Student: The site on this target, the molybdopterin synthase sulfur carrier subunit from Bacteroidota, mixes greasy side chains on its strands with charged and polar ones nearby. How does a nanobody cover the first kind while satisfying the second?

The target sequence is: MGINVLLFGQVADITGKDILKIPVVKNTNELNQLLEKTYPALKSIKYSIAVNKKVIQENTALHNEDTVAILPPFSGG

The starting nanobody is: QLQLVESGGGLVQAGGSMRLSCAASRNITDHLKGWHRQAPGKQRELVAKIFKWPIYYADSVKGRFTISRDNTKNTVYLQMNSLKVEDTAVYYCAALDADTQEYYWGQGTQVTVSS

The two are predicted to dock like this:
């Protein structure tokens, strides 16, 4: 029970985790807040959140057993 | 207790293709599934990982390798195309339990790419 959070690239390096299972949060704004409270170094990078295979552009609802990906900034190239 | 068994490795010419399979002894739907490899004298490195829909590939294999899974068969696959000699390694299947953070590893399958 909870939210599955997959971590990639620099995000995985900073947190030391490849996947987390966290308690259910209501939306992606709350997810951001929880992650940055737990791993303050995330505040220093511009990561993206993807829900249902799409990078979100606005605060997005989350439900029990949803899977989200936390993506590092893309470099050109 | 989770057991992982790789198969499908062998000898292949450069430019060729090969598909690896990893059979799990029980359901791994809620595990982060992955392929790692270790070339002689080198450290084991991540090749690809998948959980439900998110997928990651190492830069050295991106565009050439495809990870997939069939959760109803408890199986993870690695399709390797455009193989290079530097892809020669023992390939290991891995599964990470998201709840316990426990890693499970297969015994590995040898992939040898000849020029």
């Amino acid at each position: 029970m909870g939210i599955n959070v997959l971590l990639f690239g620099q995000v995985a390096d900073i947190t030391g985790k490849d996947i987390l299972k966290i308690p259910v949060v209501k939306n992606t704004n709350e997810l951001n807040q929880l992650l940055e409270k737990t791993y303050p170094a995330l505040k220093s990078i511009k990561y993206s959140i993807a829900v249902n295979k799409k990078v979100i552009q606005e605060n997005t609802a989350l439900h029990n057993e949803d899977t989200v990906a936390i993506l590092p900034p893309f470099s050109g190239g | 207790q989770l057991q992982l068994v790789e198969s499908g490795g062998g000898l292949v010419q450069a430019g060729g293709s090969m598909r690896l399979s990893c059979a799990a002894s029980r359901n791994i739907t809620d595990h982060l599934k992955g392929w790692h490899r270790q070339a002689p004298g080198k450290q084991r490195e991540l090749v690809a990982k998948i959980f439900k829909w998110p997928i990651y590939y190492a830069d050295s294999v991106k565009g050439r390798f495809t990870i997939s899974r069939d959760n109803t068969k408890n199986t993870v696959y690695l399709q390797m195309n455009s193989l290079k000699v530097e892809d020669t390694a023992v390939y290991y299947c891995a599964a990470l339990d998201a709840d316990t953070q426990e890693y499970y590893w297969g015994q590995g399958t040898q992939v040898t790419v000849s020029s």

Tutor: All structures here are computed, as is every verdict on whether a change helps, hurts or leaves binding alone; nothing is measured. Numbering runs sequentially along each chain, without an antibody scheme.

At the start, the binder's CDR2 loop covers target Leu6, Phe8 and Thr67, while CDR1 and CDR3 meet target Asp18 and Ile19. Each round alters the best design so far, called the template.

Student: Does K49R+A98E make this a better binder?

Tutor: No, it is predicted to be a far worse one. In the template, Lys49 of CDR2 lies against target Phe8, hydrogen-bonds to the backbone of target Leu7 and forms a salt bridge with target Asp18. Ala98 of CDR3 touches target Ile19. The variant has no reliable docked position. Arginine's broader tip may fit badly, or glutamate may be unwelcome beside a hydrocarbon, but the two can't be separated. Neither is kept.

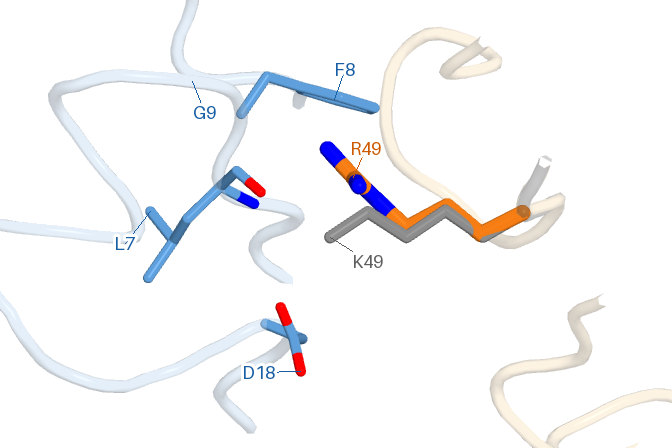
K49R laid onto the template's pose, with the old side chain gray, the new one orange, and target Leu7, Phe8, Gly9 and Asp18 blue. These views use one predicted model apiece and draw its polar contacts as dashes; a bond that most other predictions lack is treated as absent in the text.

Student: Does the L32V+F51Y variant hold on to the target more tightly?

Tutor: Seemingly not; its predicted grip loosens. Leu32 of CDR1 rests on target Asp18 and Ile19, and Phe51 of CDR2 nestles among target Asn4, Leu6, Ile19 and Thr67. Valine shortens the reach and tyrosine adds a hydroxyl that needs a partner. Either could hurt, but the variant's placement is too uncertain to tell. The template stays.

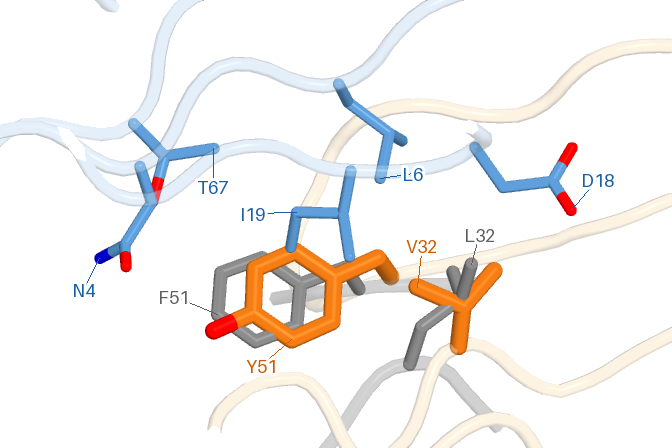
L32V+F51Y with target Asn4, Leu6, Asp18, Ile19 and Thr67.

Student: Any binding penalty from A98P?

Tutor: None; it's a predicted bonus. Proline touches target Ile19 just as alanine does, so the contacts don't explain the gain. Its ring restricts the backbone and may steady CDR3 in a useful shape. Pro98 joins the template.

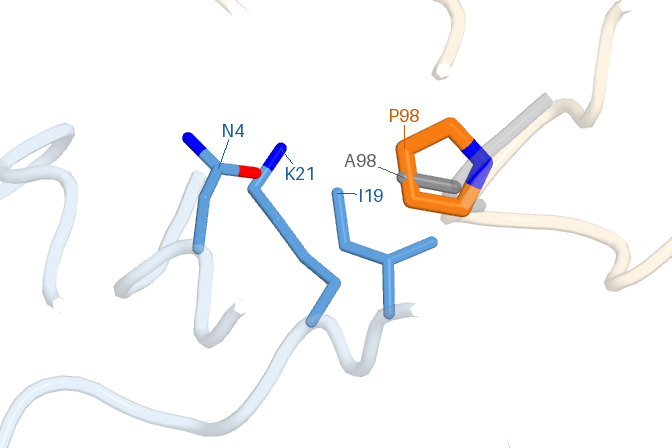
A98P with target Asn4, Ile19 and Lys21.

Student: Weaker or stronger: the binder with P54V+Y103R?

Tutor: Much stronger, by prediction. In CDR3, Tyr103's hydrogen bond to target Asp18 becomes a salt bridge from arginine. In CDR2, Val54 keeps proline's contacts with target Leu6 and Phe8 but gives up Thr67 and Ala69.

The neighbours adjust too. Binder Lys52 now meets target Thr67, binder Trp53 gains packing against target Asn52 while leaving Ala69, and binder Lys49 loses its backbone hydrogen bond. Charge pairing, a resettled CDR2 or both could be responsible. Both changes are carried forward.

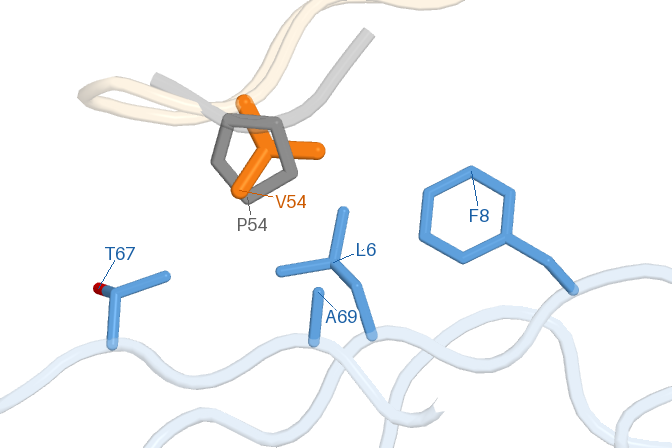
P54V with target Leu6, Phe8, Thr67 and Ala69.

Student: What does K52D do to complex formation?

Tutor: Complex formation is predicted to be favoured. Lysine at this CDR2 position only leans on target Thr67, whereas aspartate also hydrogen-bonds to it. A short carboxylate seems well placed to accept the threonine's hydroxyl. A salt bridge between binder Asp99 and target Lys21 disappears, yet the variant comes out ahead and becomes the template.

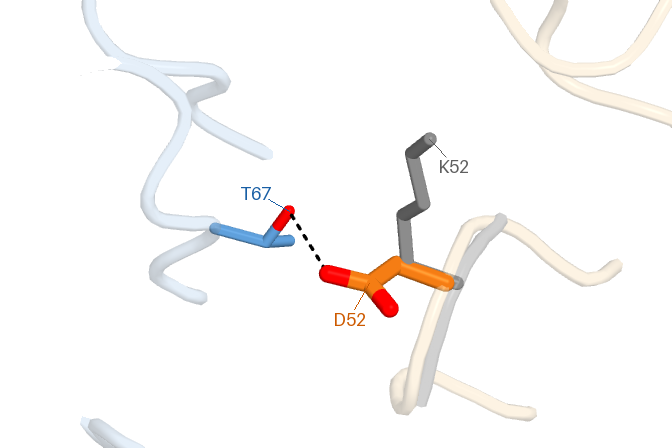
K52D with target Thr67.

Student: Does K49M+V54W improve the binder?

Tutor: No, its computed binding is far worse. Met49 has no lasting contact with the target, so lysine's packing on Phe8 and salt bridge to Asp18 both go. Trp54 still covers target Leu6 and Phe8 and reaches Ala69 as well. Losing lysine may be the cost, or tryptophan may be too bulky there. The pair is dropped.

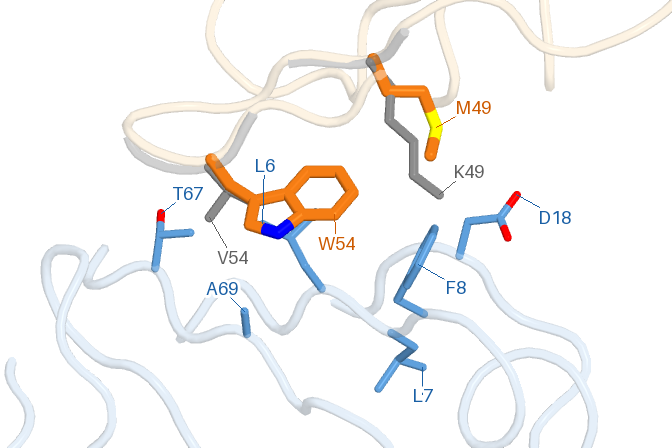
K49M+V54W with target Leu6, Leu7, Phe8, Asp18, Thr67 and Ala69.

Student: Does the Y56N variant grip more tightly?

Tutor: Seemingly not; its modelled grip stays similar. Tyr56 of CDR2 lies against target Phe8, and the smaller, polar asparagine does too. That suggests the contact doesn't depend on two aromatic rings meeting. The template keeps tyrosine.

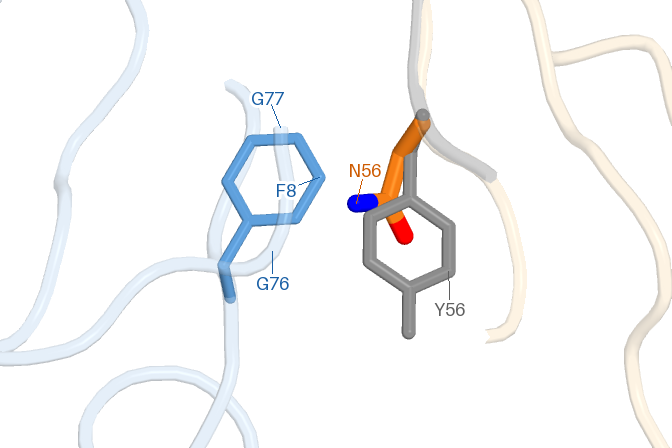
Y56N with target Phe8, Gly76 and Gly77.

Student: Any binding penalty from Y56I?

Tutor: None is predicted, and no bonus either. Isoleucine offers target Phe8 a branched hydrocarbon and keeps the contact. Elsewhere, binder Trp53 regains target Ala69, while binder Lys49 loses its salt bridge to target Asp18. These shifts may cancel or simply matter little. The template is unchanged.

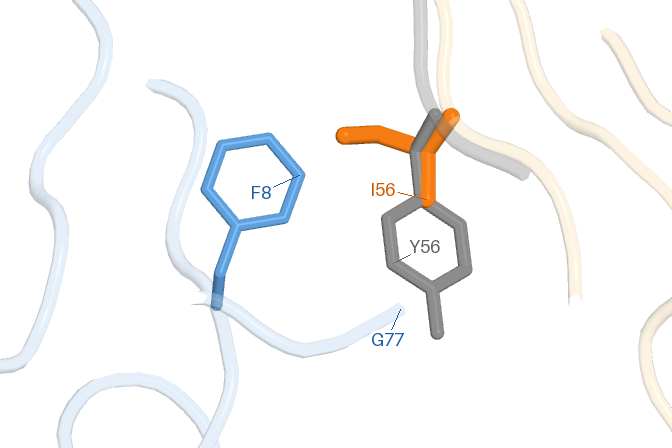
Y56I with target Phe8 and Gly77.

Student: Weaker or stronger with F51L+Y56F?

Tutor: Weaker, the prediction says. Leu51 still reaches target Asn4 and Leu6 but no longer Ile19 or Thr67, and binder Leu32 slips off target Asp18. Phe56 stays against target Phe8. Given how tolerant position 56 has been, losing the broad ring at 51 is the likelier cause, though it isn't tested alone. Neither change is adopted.

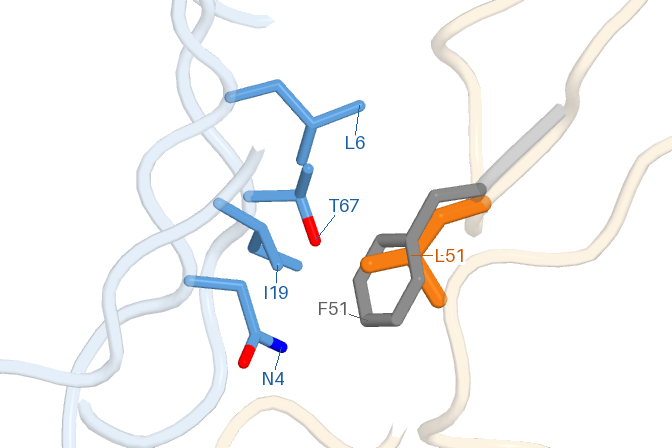
F51L with target Asn4, Leu6, Ile19 and Thr67.

Student: Predict the effect of D52E on complex formation.

Tutor: It is predicted to be disfavoured. Glutamate keeps the charge and the hydrogen bond to target Thr67 but no longer sits snugly against that residue. Its extra methylene probably spoils the fit, so negative charge alone seems insufficient. Asp52 stays.

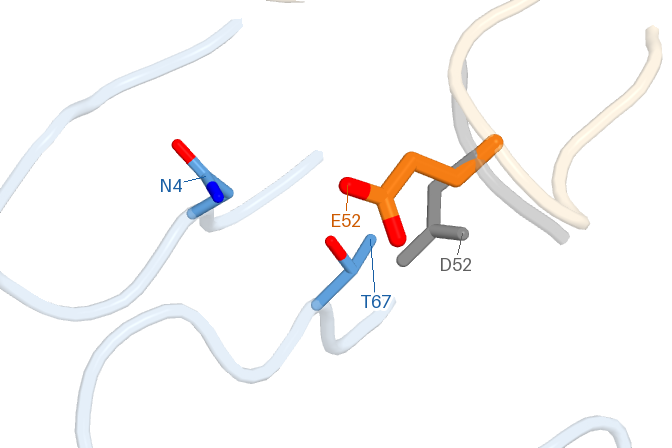
D52E with target Asn4 and Thr67.

Student: Does W53Y make a better binder?

Tutor: No, a far worse one is expected. Trp53 of CDR2 spreads across target Ala50, Val51, Asn52, Lys53, Thr67 and Val68, and hydrogen-bonds to the backbone of Thr67. With tyrosine, no dependable arrangement of the complex emerges. A single ring presumably can't reproduce the indole's breadth and hydrogen-bond geometry. The template retains tryptophan.

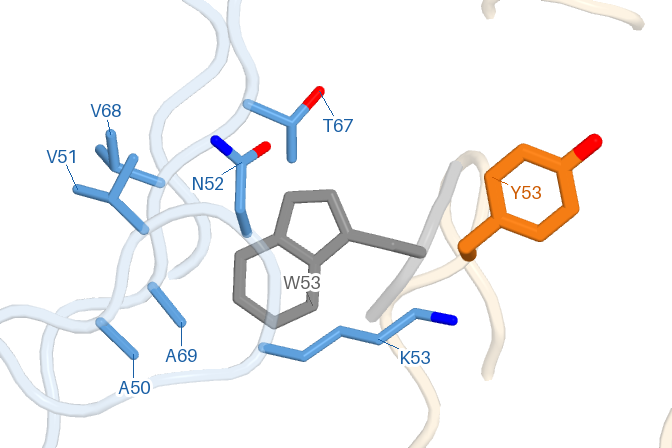
W53Y laid onto the template's pose, with target Ala50 through Lys53 and Thr67 through Ala69.

Student: Does the L32Y+Q101V variant hold on more tightly?

Tutor: Seemingly not; its predicted grip loosens greatly. In the template, Leu32 sits against target Asp18 and Ile19, while Gln101 of CDR3 touches target Lys17 and hydrogen-bonds to the backbone of Ile19. Tyrosine may crowd the first spot, and valine lacks glutamine's reach and amide. The variant can't be placed reliably, so both ideas remain guesses. It is set aside.

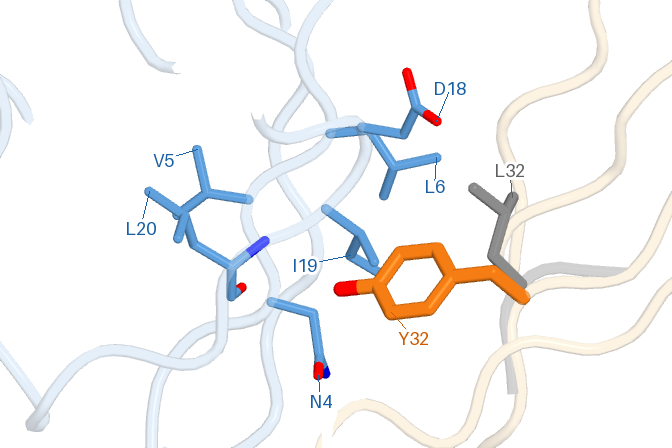
L32Y laid onto the template's pose, with target Asn4 through Leu6 and Asp18 through Leu20.

Student: Is there a binding penalty from E102V?

Tutor: None, and no bonus either, as computed. Neither glutamate nor valine at this CDR3 position stays in touch with the target, which probably explains why removing the charge matters so little. Glu102 remains.

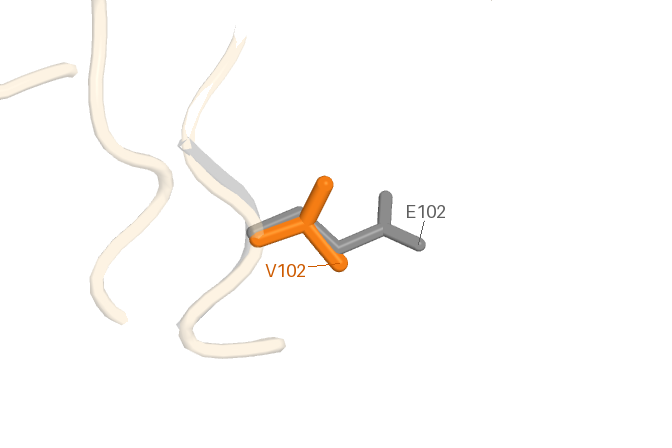
E102V, with no target residue near enough to be drawn.

Student: Weaker or stronger: the binder with L32K?

Tutor: Weaker in the prediction. Lysine preserves leucine's contacts with target Asp18 and Ile19 but forms no salt bridge, and binder Lys49 loses its own bridge to Asp18. That bridge also vanishes with Y56I at no net cost, so it is unlikely to be the whole explanation. A charge next to the target's greasy Ile19 may itself be costly. Leu32 is retained.

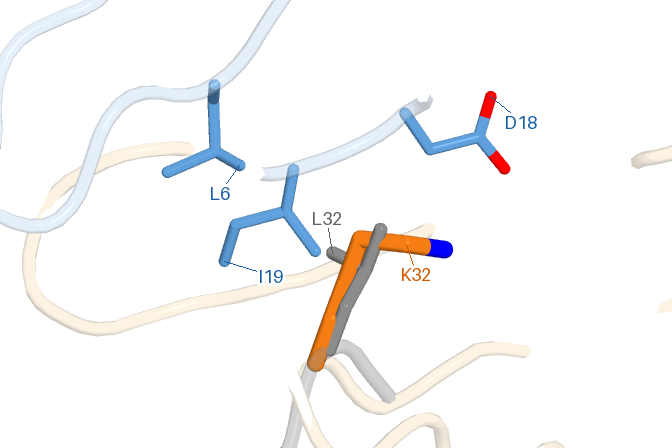
L32K with target Leu6, Asp18 and Ile19.

Student: How does K49M+F51M affect complex formation?

Tutor: It is predicted to be strongly disfavoured. Met49 touches target Phe8 this time but cannot pair with Asp18. Met51 keeps target Asn4, Leu6 and Ile19 while losing Thr67. The salt bridge from binder Asp99 to target Lys21 returns without rescuing the variant. The missing charge, the trade of a flat ring for a flexible chain, or both may be to blame. The template stands.

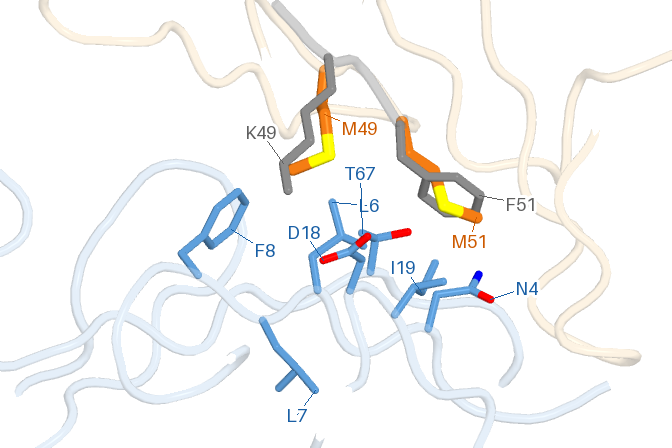
K49M+F51M with target Asn4, Leu6, Phe8, Asp18, Ile19 and Thr67.

Student: Does Y56W make this a better binder?

Tutor: No, it's predicted to be about the same. Tryptophan meets target Phe8, like every residue tried here, and its larger surface appears to add nothing. Binder Lys49 again loses its bridge to target Asp18 without an evident net cost. Tyr56 stays.

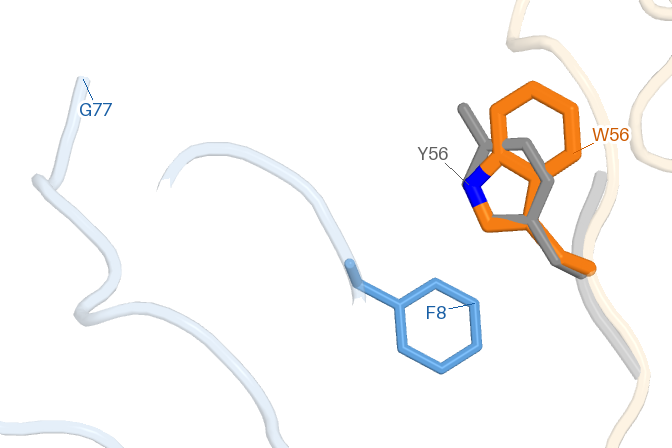
Y56W with target Phe8 and Gly77.

Student: Which design comes out best overall?

Tutor: The one carrying K52D+P54V+A98P+Y103R, which is predicted to bind far better than the starting nanobody and has a confidently modelled interface.

Its sequence is: QLQLVESGGGLVQAGGSMRLSCAASRNITDHLKGWHRQAPGKQRELVAKIFDWVIYYADSVKGRFTISRDNTKNTVYLQMNSLKVEDTAVYYCAALDPDTQERYWGQGTQVTVSS

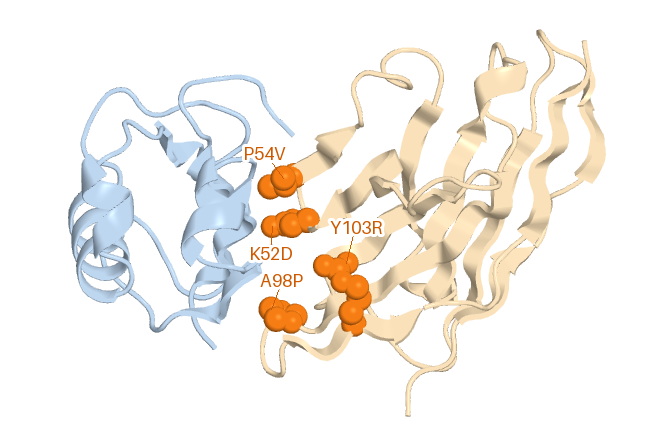
The whole final complex, with the target pale blue, the binder pale orange and the side chains that differ from the start as orange spheres.

Student: So what does this target want from a binder?

Tutor: The predictions favour large rings at two CDR2 positions: Trp53 across the target's Ala50 to Lys53 stretch, and Phe51 between target Leu6, Ile19 and Thr67. The case for Trp53 is cleaner, since Phe51 is only changed in pairs. Between them, a short hydrogen-bond acceptor, Asp52, suits target Thr67.

They also favour modest nonpolar side chains over the greasy strands, with binder Val54 on target Leu6 and Phe8, and binder Leu32, Pro98 and the untested Leu96 around target Ile19. Binder Gln101 adds a hydrogen bond to the target's backbone, and positive Lys49 and Arg103 face target Asp18. Val54 and Arg103 share their credit. Every pair that replaces Lys49 fares far worse, although its salt bridge alone appears dispensable.

The changes to avoid, on these predictions, are shrinking the ring at binder position 53, lengthening the acid at 52, putting lysine at 32, and probably replacing Phe51 or Lys49. Binder positions 56 and 102 accept the substitutions tried but gain nothing from them.